Nanobody recognition of spore-associated protein A

The target was spore-associated protein A from Actinomycetes. The site addressed by the nanobody was a set of strands and their adjoining loops, where aromatic and aliphatic side chains lay among several charged ones.

Target sequence: MIDSAALTAGGTRRGRVYLLYNAGNGYNCVVTLKDTDVGRATTVSAYLEVQGKARSIDSGAFEYYAGPVRASAAGACVKWGGAVAGASYGSPFEHCG

Starting nanobody sequence: QVQLVESGGGSVQAGGSLRLSCAASGRTSDIFEMAWFRQAPGKERENVAVIIWFNDRTYYAESVKGRFTISRDNAKNTVYLQMNSLKPEDTAVYYCAARDYNYPGDIGNFEDNYWGQGTQVTVSS

Structure prediction before any mutation:
Amino acid sequence: MIDSAALTAGGTRRGRVYLLYNAGNGYNCVVTLKDTDVGRATTVSAYLEVQGKARSIDSGAFEYYAGPVRASAAGACVKWGGAVAGASYGSPFEHCG
Amino acid sequence: QVQLVESGGGSVQAGGSLRLSCAASGRTSDIFEMAWFRQAPGKERENVAVIIWFNDRTYYAESVKGRFTISRDNAKNTVYLQMNSLKPEDTAVYYCAARDYNYPGDIGNFEDNYWGQGTQVTVSS
Repeated sequence: MIDSAALTAGGTRRGRVYLLYNAGNGYNCVVTLKDTDVGRATTVSAYLEVQGKARSIDSGAFEYYAGPVRASAAGACVKWGGAVAGASYGSPFEHCG
Repeated sequence: QVQLVESGGGSVQAGGSLRLSCAASGRTSDIFEMAWFRQAPGKERENVAVIIWFNDRTYYAESVKGRFTISRDNAKNTVYLQMNSLKPEDTAVYYCAARDYNYPGDIGNFEDNYWGQGTQVTVSS
């Protein structure tokens, strides 16, 4: 895990979005895990954008999580983030490597 | 590619316990999650439990919460399902599934999963 952010609304953490590195294939990936409405299909999303490339996104009504969305980002900055109902996070371009 | 082999199925009286195992082999470094599904005769295959590999976050179907526990042993690339307080309605073929980082989407996207051959669990009243 490289980074993460809580998705909080009304004092309740509704989920958490994670930025990961997969050593098996060298890719960064983003996943948003739900903490509320688990087991019910509710809107959740995860995205990963490599600087200079189109954003990869997984969004829909899911029971447990959105993602993983992945991309190779060697030598480039990434934006990452996600949302659950009522809460979202989006990073600036960062983790430049 | 990942290969999955289940074991530990069998027959047990209602109220008893069983522990299922699923050993993973092949390209196991790419595993994003492992899960247990079950299919009773005449019913659709349903998710029972999920473990997210990078942080061990677990999810359970409502019908098994408090009775079943999914866990893993990283050293052996093995996931377990501890089933307690078994009921006749838990009778089913239980399948181990895995998904890798290549495919976005919730566990419900069965086309992208690697599957074991299944193990029978029978709970008699």

The target's strands presented Tyr18, Leu20, Val31, Leu33, Asp58 and Arg70, and its loops supplied Asp35, Glu63, Tyr64, Tyr65, Gly67 and Pro68. All structures and outcomes here were computed, with no assay behind any verdict. Each trial made two mutations in the current lead, the best nanobody up to that point. Residues are numbered sequentially along each chain, without an antibody numbering scheme.

1. Phe32Leu in CDR1 was paired with Arg99Tyr in CDR3. Phe32 had rested against target Val31, Tyr65 and Pro68, and Arg99 had hydrogen-bonded to the same Tyr65. Following these mutations, the complex was predicted to be far less stable. The nanobody could not be placed reliably, so no new contacts could be read. Disturbing two partners of one target tyrosine may have been the cause.

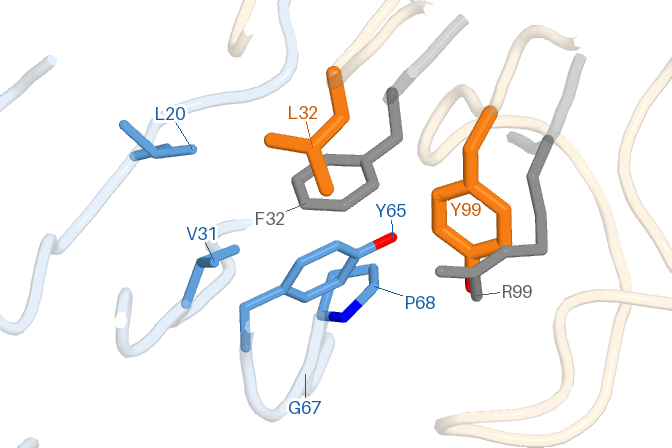
Phe32Leu and Arg99Tyr, with old side chains in gray, new ones in orange, and target residues including Val31, Tyr65 and Pro68 in blue. Each close-up shows one of several predicted models, with close polar atoms joined by dashes; the text goes by what most predictions agree on, which may be fewer bonds.

2. Phe32Trp and Arg99Ser enlarged the first of those partners of target Tyr65 and shortened the second. This variant was predicted to bind far more loosely than the starting design. Trp32 lay against target Leu20, Val31 and Pro68 and hydrogen-bonded to Tyr65, but Ser99 made no lasting contact, and binder Tyr59 lost its bond to the backbone of target Lys34. Since the tryptophan appeared to be accommodated, removal of the arginine was a plausible cause, though not an isolated one.

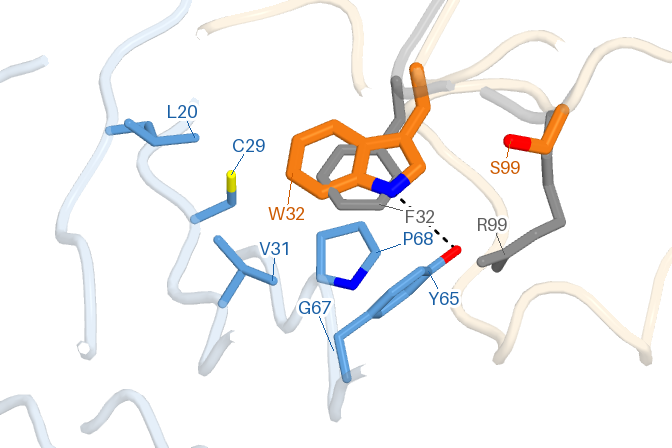
Phe32Trp and Arg99Ser beside target Leu20, Val31, Tyr65 and Pro68.

3. Ile52Leu altered a CDR2 contact with target Tyr65. Asp106Gly removed a CDR3 side chain that had lain against target Phe62 and Tyr64 and hydrogen-bonded to the backbone of Glu63 and Tyr64. In short, the prediction was little or no change in binding, and the pair was not kept. Leu52 reached target Leu33 as well as Tyr65, Gly106 only grazed the target, and binder Tyr59 lost its bond to target Lys34. The added nonpolar contact, or relief of repulsion between the aspartate and target Glu63, may have offset the lost bonds.

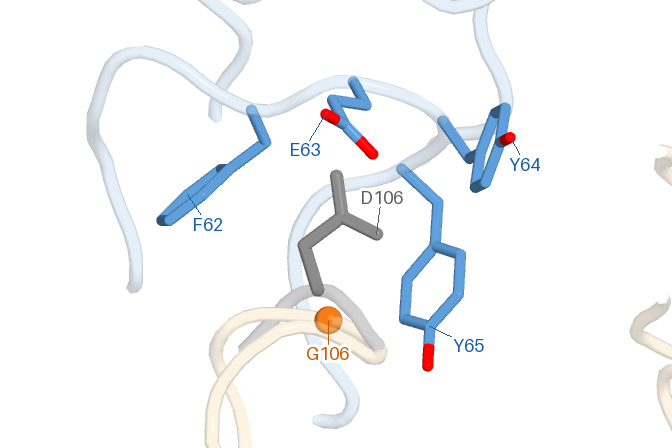
Asp106Gly beside target Phe62, Glu63, Tyr64 and Tyr65.

4. Phe32Leu was combined with Tyr103Leu in CDR3. Phe32 had covered target Val31, Tyr65 and Pro68, whereas Tyr103 had only brushed Pro68. The modelled complex was much less stable. Leu103 remained marginal, and Leu32 fell short of target Val31. Amid other gains and losses, binder Phe54 also left that valine. Arg99 was intact here, which suggested that the ring at position 32 mattered in itself, although a contribution from Tyr103 could not be excluded.

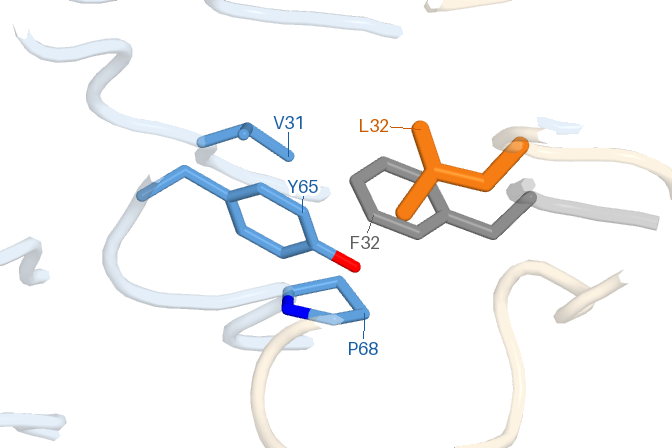
Phe32Leu with target Val31, Tyr65 and Pro68.

5. Phe54Tyr added a hydroxyl to a CDR2 ring seated on target Tyr18, Leu20 and Val31, and Tyr101Asn removed a CDR3 ring from target Asn22, Cys29 and Pro68. Predicted binding was far looser, and no dependable arrangement of the complex emerged. Both mutations brought more polar groups to largely nonpolar surfaces, where the cost of shedding water may have gone unrepaid.

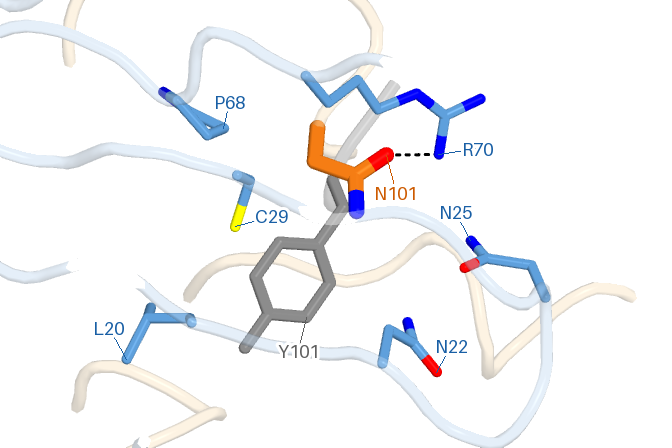
Tyr101Asn near target Leu20, Asn22, Cys29 and Pro68.

6. Arg57Trp in CDR2 accompanied Pro104Lys in CDR3. Arg57 had lain along target Leu33, hydrogen-bonded to the Lys34 backbone and formed a salt bridge with Asp35, while Pro104 had fitted against target Asp58 and Gly67. The computed verdict was weaker binding. Trp57 met target Leu33 and Val38 but made neither polar interaction, and Lys104 merely skimmed target Pro68. Binder Val50 and Tyr59 each lost a contact too. Either the missing charge pair or the loss of proline's compact, rigid ring could have accounted for the decline.

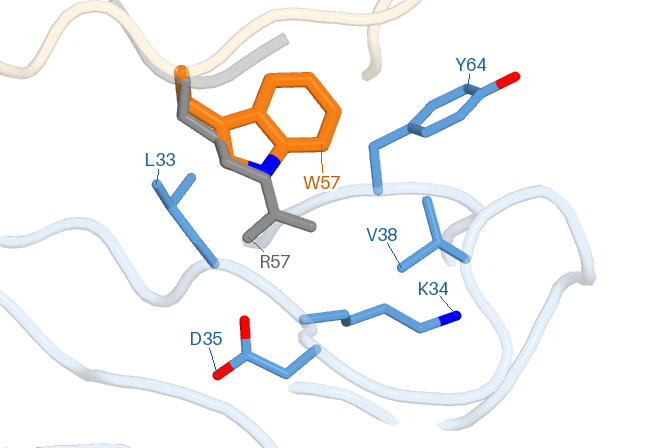
Arg57Trp beside target Leu33, Lys34, Asp35 and Val38.

7. Arg57Lys retained a positive charge at the position facing target Leu33, Lys34 and Asp35, and Phe110Ser replaced a CDR3 residue with no regular target contact. Following these mutations, the complex was predicted to be more stable, and this variant became the current lead. Lys57 kept the contact with target Leu33 and the salt bridge to Asp35, while Ser110 stayed off the interface. Binder Ile52 and Phe54 now also reached target Leu33, and binder Tyr101 reached target Leu20. The slimmer lysine may have let the loops settle closer, but an indirect effect of Ser110 was also possible.

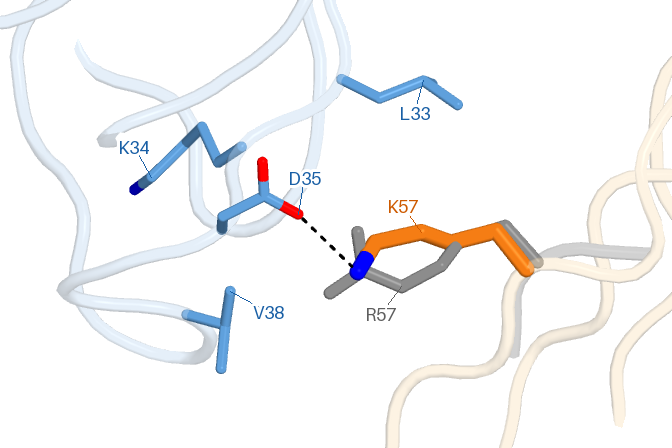
Arg57Lys beside target Leu33, Lys34, Asp35 and Val38.

8. Phe54Leu and Tyr103Leu exchanged two rings for branched chains. Phe54 had spanned target Tyr18, Leu20, Val31 and Leu33, while Tyr103 had scarcely met target Pro68. The variant was expected to bind far more loosely than the current lead, and its position on the target was unresolved. Leucine may have been too small for the patch under Phe54. However, Tyr103Leu had now appeared in two large losses, so that tyrosine may instead have been supporting the shape of CDR3.

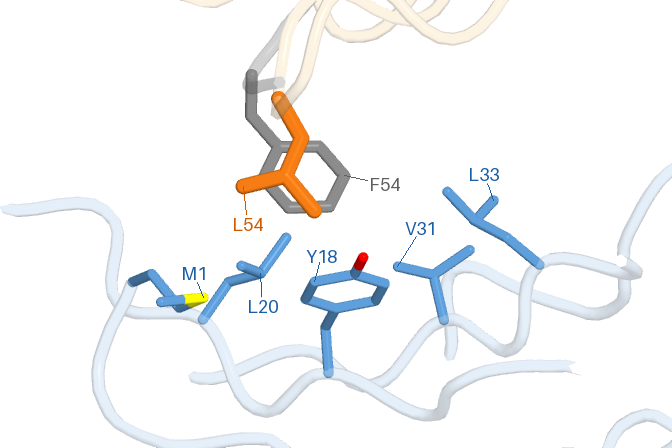
Phe54Leu with target Tyr18, Leu20, Val31 and Leu33.

9. Arg99Phe and Tyr101His both fell in CDR3. In the current lead, Arg99 made only glancing contact with target Tyr65, and Tyr101 rested on target Leu20, Cys29 and Pro68. In brief, much worse binding was predicted. The nanobody shifted, leaving Phe99 without a steady partner and His101 with only faint contacts. Binder Ser29 and Asp30 found new hydrogen bonds, but the losses included the salt bridge from Lys57 to target Asp35. One or both of the original residues probably helped to set the binding orientation.

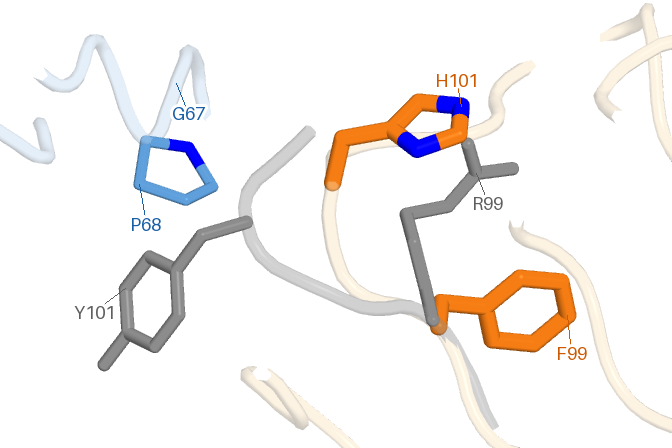
Tyr101His and Arg99Phe near target Gly67 and Pro68, with the previous binder superimposed on the new pose.

10. Ile52Thr placed a smaller, polar residue where isoleucine had touched target Leu33 and Tyr65, and Asn102Leu removed a CDR3 amide that had hydrogen-bonded to target Arg70. The resulting complex was computed to be far less stable, with no trustworthy geometry. Each mutation plausibly mismatched its surroundings, since threonine offers less nonpolar surface and a leucine side chain cannot accept a hydrogen bond.

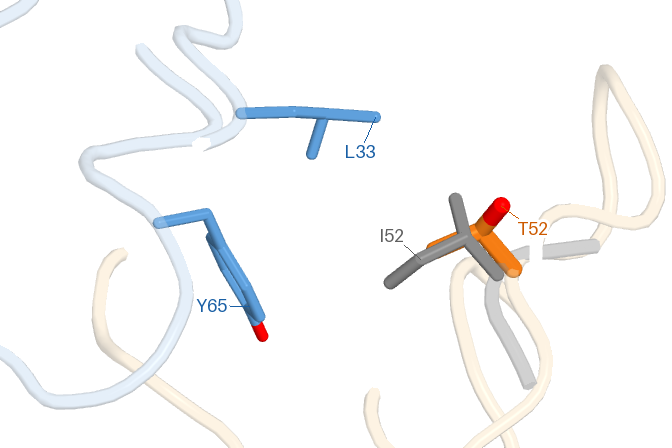
Ile52Thr with target Leu33 and Tyr65.

11. Asn55Asp put a charge on a CDR2 residue hydrogen-bonded to target Tyr18, and Pro104Arg replaced the proline lying against target Asp58 and Gly67. This nanobody was predicted to bind more loosely. Asp55 kept the hydrogen bond and pressed against the tyrosine, but Arg104 only brushed the surface around target Ile57 and Pro68, and binder Phe54 lost target Leu33. Together with trial 6, this suggested that long, flexible cations were poor substitutes for the proline, even near a target aspartate.

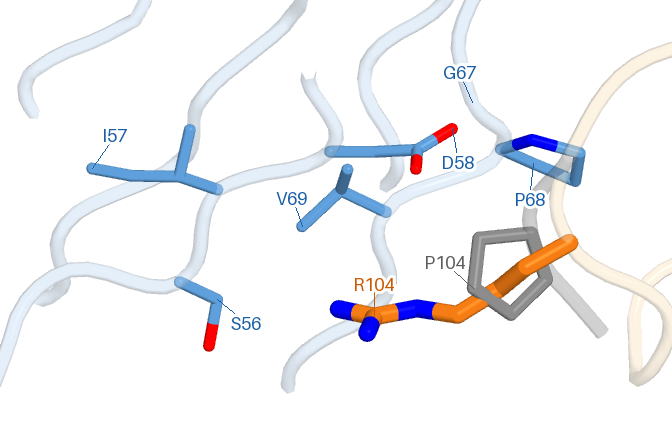
Pro104Arg near target Ser56, Ile57, Asp58, Gly67 and Pro68.

12. Glu33Lys reversed the charge of a CDR1 residue resting on target Tyr65. Tyr59Gly removed a CDR2 side chain that had contacted target Val38 and Tyr64 and bonded to the backbone of Lys34 and Tyr64. The prediction amounted to no change in binding, and the current lead was retained. Lys33 still lay against target Tyr65, while Gly59 hardly reached the surface. New hydrogen bonds from binder Lys57 and Lys65 to the backbone of target Lys34 and Val38, respectively, may have compensated, as may the charge reversal.

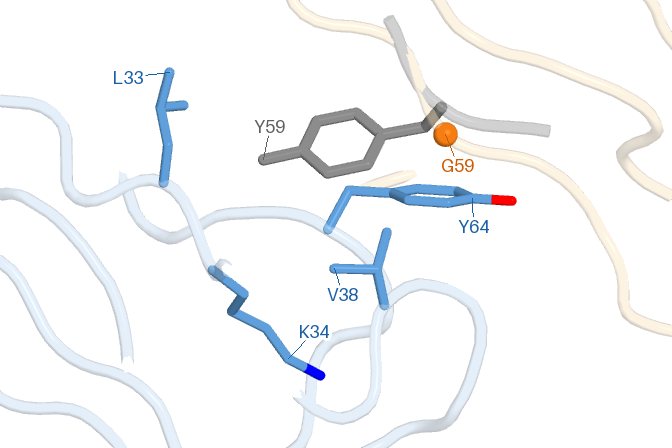
Tyr59Gly beside target Leu33, Lys34, Val38 and Tyr64.

13. Glu33Met and Glu111Gln removed two negative charges, one against target Tyr65 and one at a CDR3 position with no persistent target contact. With these mutations the modelled complex was more stable, and both were carried forward in the current lead. Met33 touched target Tyr65 only lightly and Gln111 gained no partner, so the contacts did not explain the improvement. A less negative nanobody may have suited a site bearing target Asp35, Asp58 and Glu63, which would also fit Lys33 offsetting the lost tyrosine in trial 12.

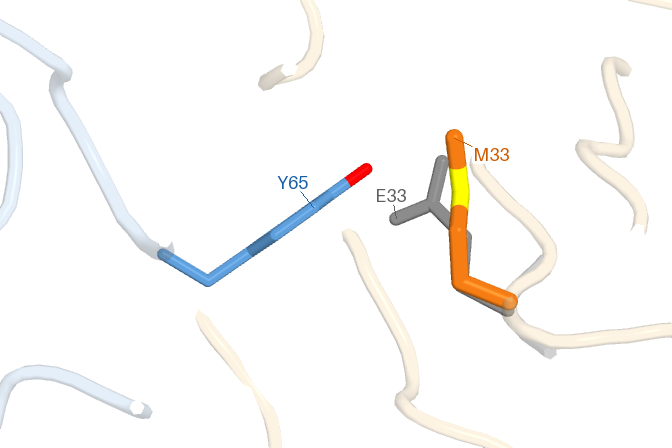
Glu33Met beside target Tyr65.

14. Gly105Arg and Asp106Gly changed adjacent CDR3 residues. The Gly105 backbone had hydrogen-bonded to target Asp58, Tyr65 and Gly67, and Asp106 had nestled against target Phe62 to Tyr64, bonding to the backbone from Glu63 to Tyr65. The variant was predicted to hold the target more loosely. Arg105 preserved the backbone bonds, but Gly106 kept only slight contacts. Loss of the aspartate's bonds was the visible change, yet Asp106Gly had been tolerated in trial 3, so the arginine may have shared responsibility.

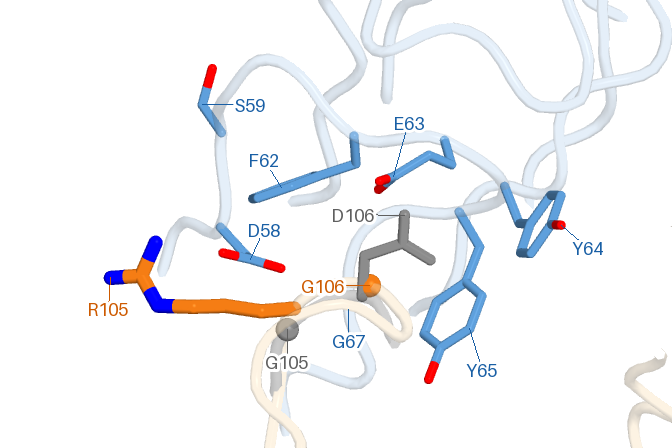
Gly105Arg and Asp106Gly with target Asp58, Phe62, Glu63, Tyr64, Tyr65 and Gly67.

15. Thr58Lys, at a CDR2 position without steady target contact, was paired with Gly105Arg, at the glycine bonded to target Asp58, Tyr65 and Gly67. In short, binding was expected to be worse. Lys58 found no partner, Arg105 retained only the bond to target Tyr65, and binder Pro104 lost target Asp58. Because Asp106 was still present, the result pointed toward crowding by a side chain at position 105.

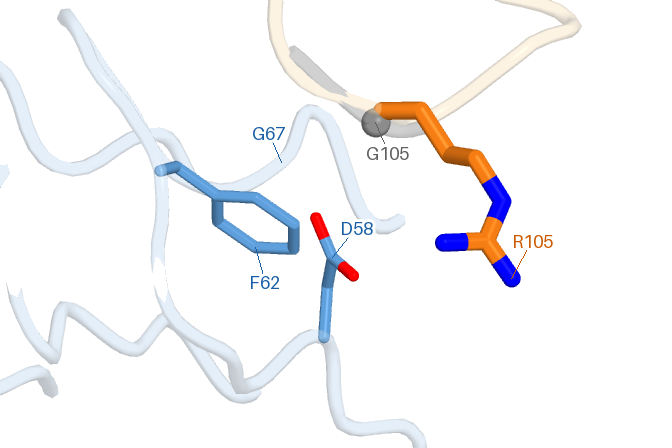
Gly105Arg near target Asp58, Phe62 and Gly67.

16. Trp53Phe trimmed a CDR2 residue with no consistent target contact, and Arg99Ala shortened one that had only grazed target Tyr65. Following these mutations, predicted stability fell sharply. Neither new residue engaged the target any more than before. Binder Tyr59 lost its bond to the backbone of target Tyr64, but other contacts formed, so the interface did not explain so large a drop. Every replacement of Arg99 had accompanied a large loss, suggesting a role in organizing the binding loops, which Trp53 might also have had.

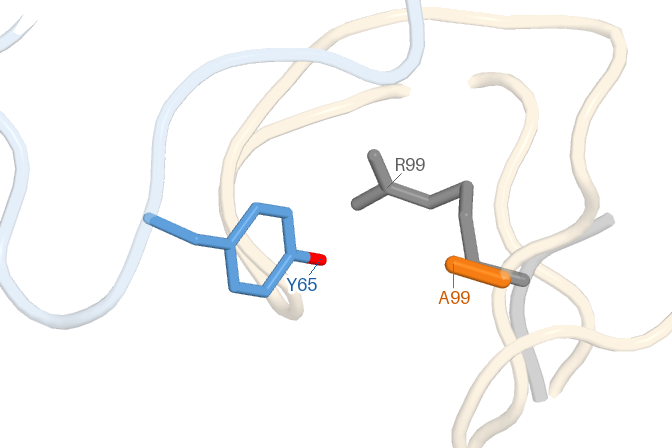
Arg99Ala beside target Tyr65.

17. Gly105Arg was combined with Asp112Leu in CDR3. The glycine had bonded through its backbone to target Asp58, Tyr65 and Gly67, while Asp112 had no settled target partner. Computed binding was looser than that of the current lead. Arg105 formed a salt bridge with target Asp58 and leaned on Phe62, binder Arg99 gained hydrogen bonds, and Leu112 remained uninvolved. However, the backbone bonds at position 105 disappeared, and binder Pro104 and Asp106 lost packing. The new charge pair apparently did not repay the loss of the loop's close fit.

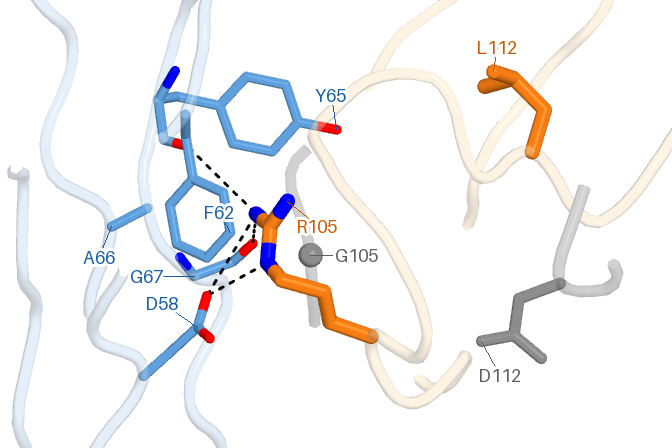
Gly105Arg and Asp112Leu with target Asp58, Phe62, Tyr65 and Gly67.

The best design overall was that of trial 13, carrying Glu33Met, Arg57Lys, Phe110Ser and Glu111Gln. It was predicted to bind far better than the starting nanobody, and its interface was modelled with confidence.

Final nanobody sequence: QVQLVESGGGSVQAGGSLRLSCAASGRTSDIFMMAWFRQAPGKERENVAVIIWFNDKTYYAESVKGRFTISRDNAKNTVYLQMNSLKPEDTAVYYCAARDYNYPGDIGNSQDNYWGQGTQVTVSS

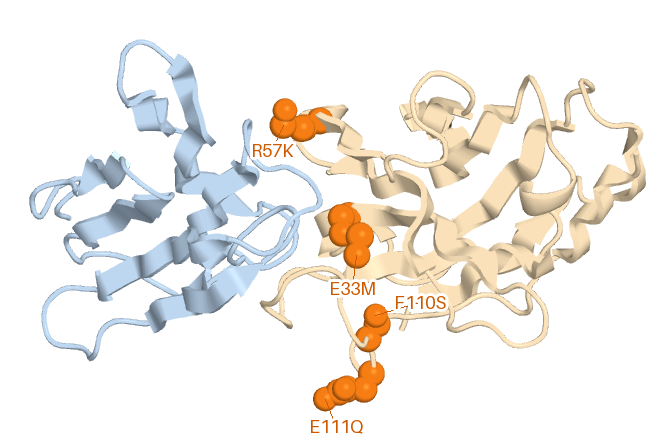
The whole final complex, with the target in pale blue, the nanobody in pale orange and the side chains that differ from the start as orange spheres.

Because mutations always came in pairs, the preferences of single positions remained inferences. The predictions favored aromatic cover for the target's nonpolar surface: binder Phe32 on target Val31, Tyr65 and Pro68, binder Phe54 on target Tyr18, Leu20, Val31 and Leu33, and binder Tyr101 on target Leu20, Cys29 and Pro68. Isoleucine or leucine at binder position 52 completed this cover. Around it, they favored lysine at position 57 opposite target Asp35, and hydrogen-bonding side chains at 55 and 102 for target Tyr18 and Arg70. In CDR3 they favored compact Pro104 and Gly105, which brought the backbone close to target Asp58, Tyr65 and Gly67. Binder Tyr59 and Asp106 both engaged target Tyr64, although each could be spared in one pairing.

The predictions also favored neutral residues in place of the glutamates at binder positions 33 and 111, and retention of Arg99, and perhaps Trp53 and Tyr103, despite their scant contact with the target. They disfavored shrinking the central aromatic residues, making the nonpolar contacts more polar, and placing long cationic side chains at positions 104 or 105.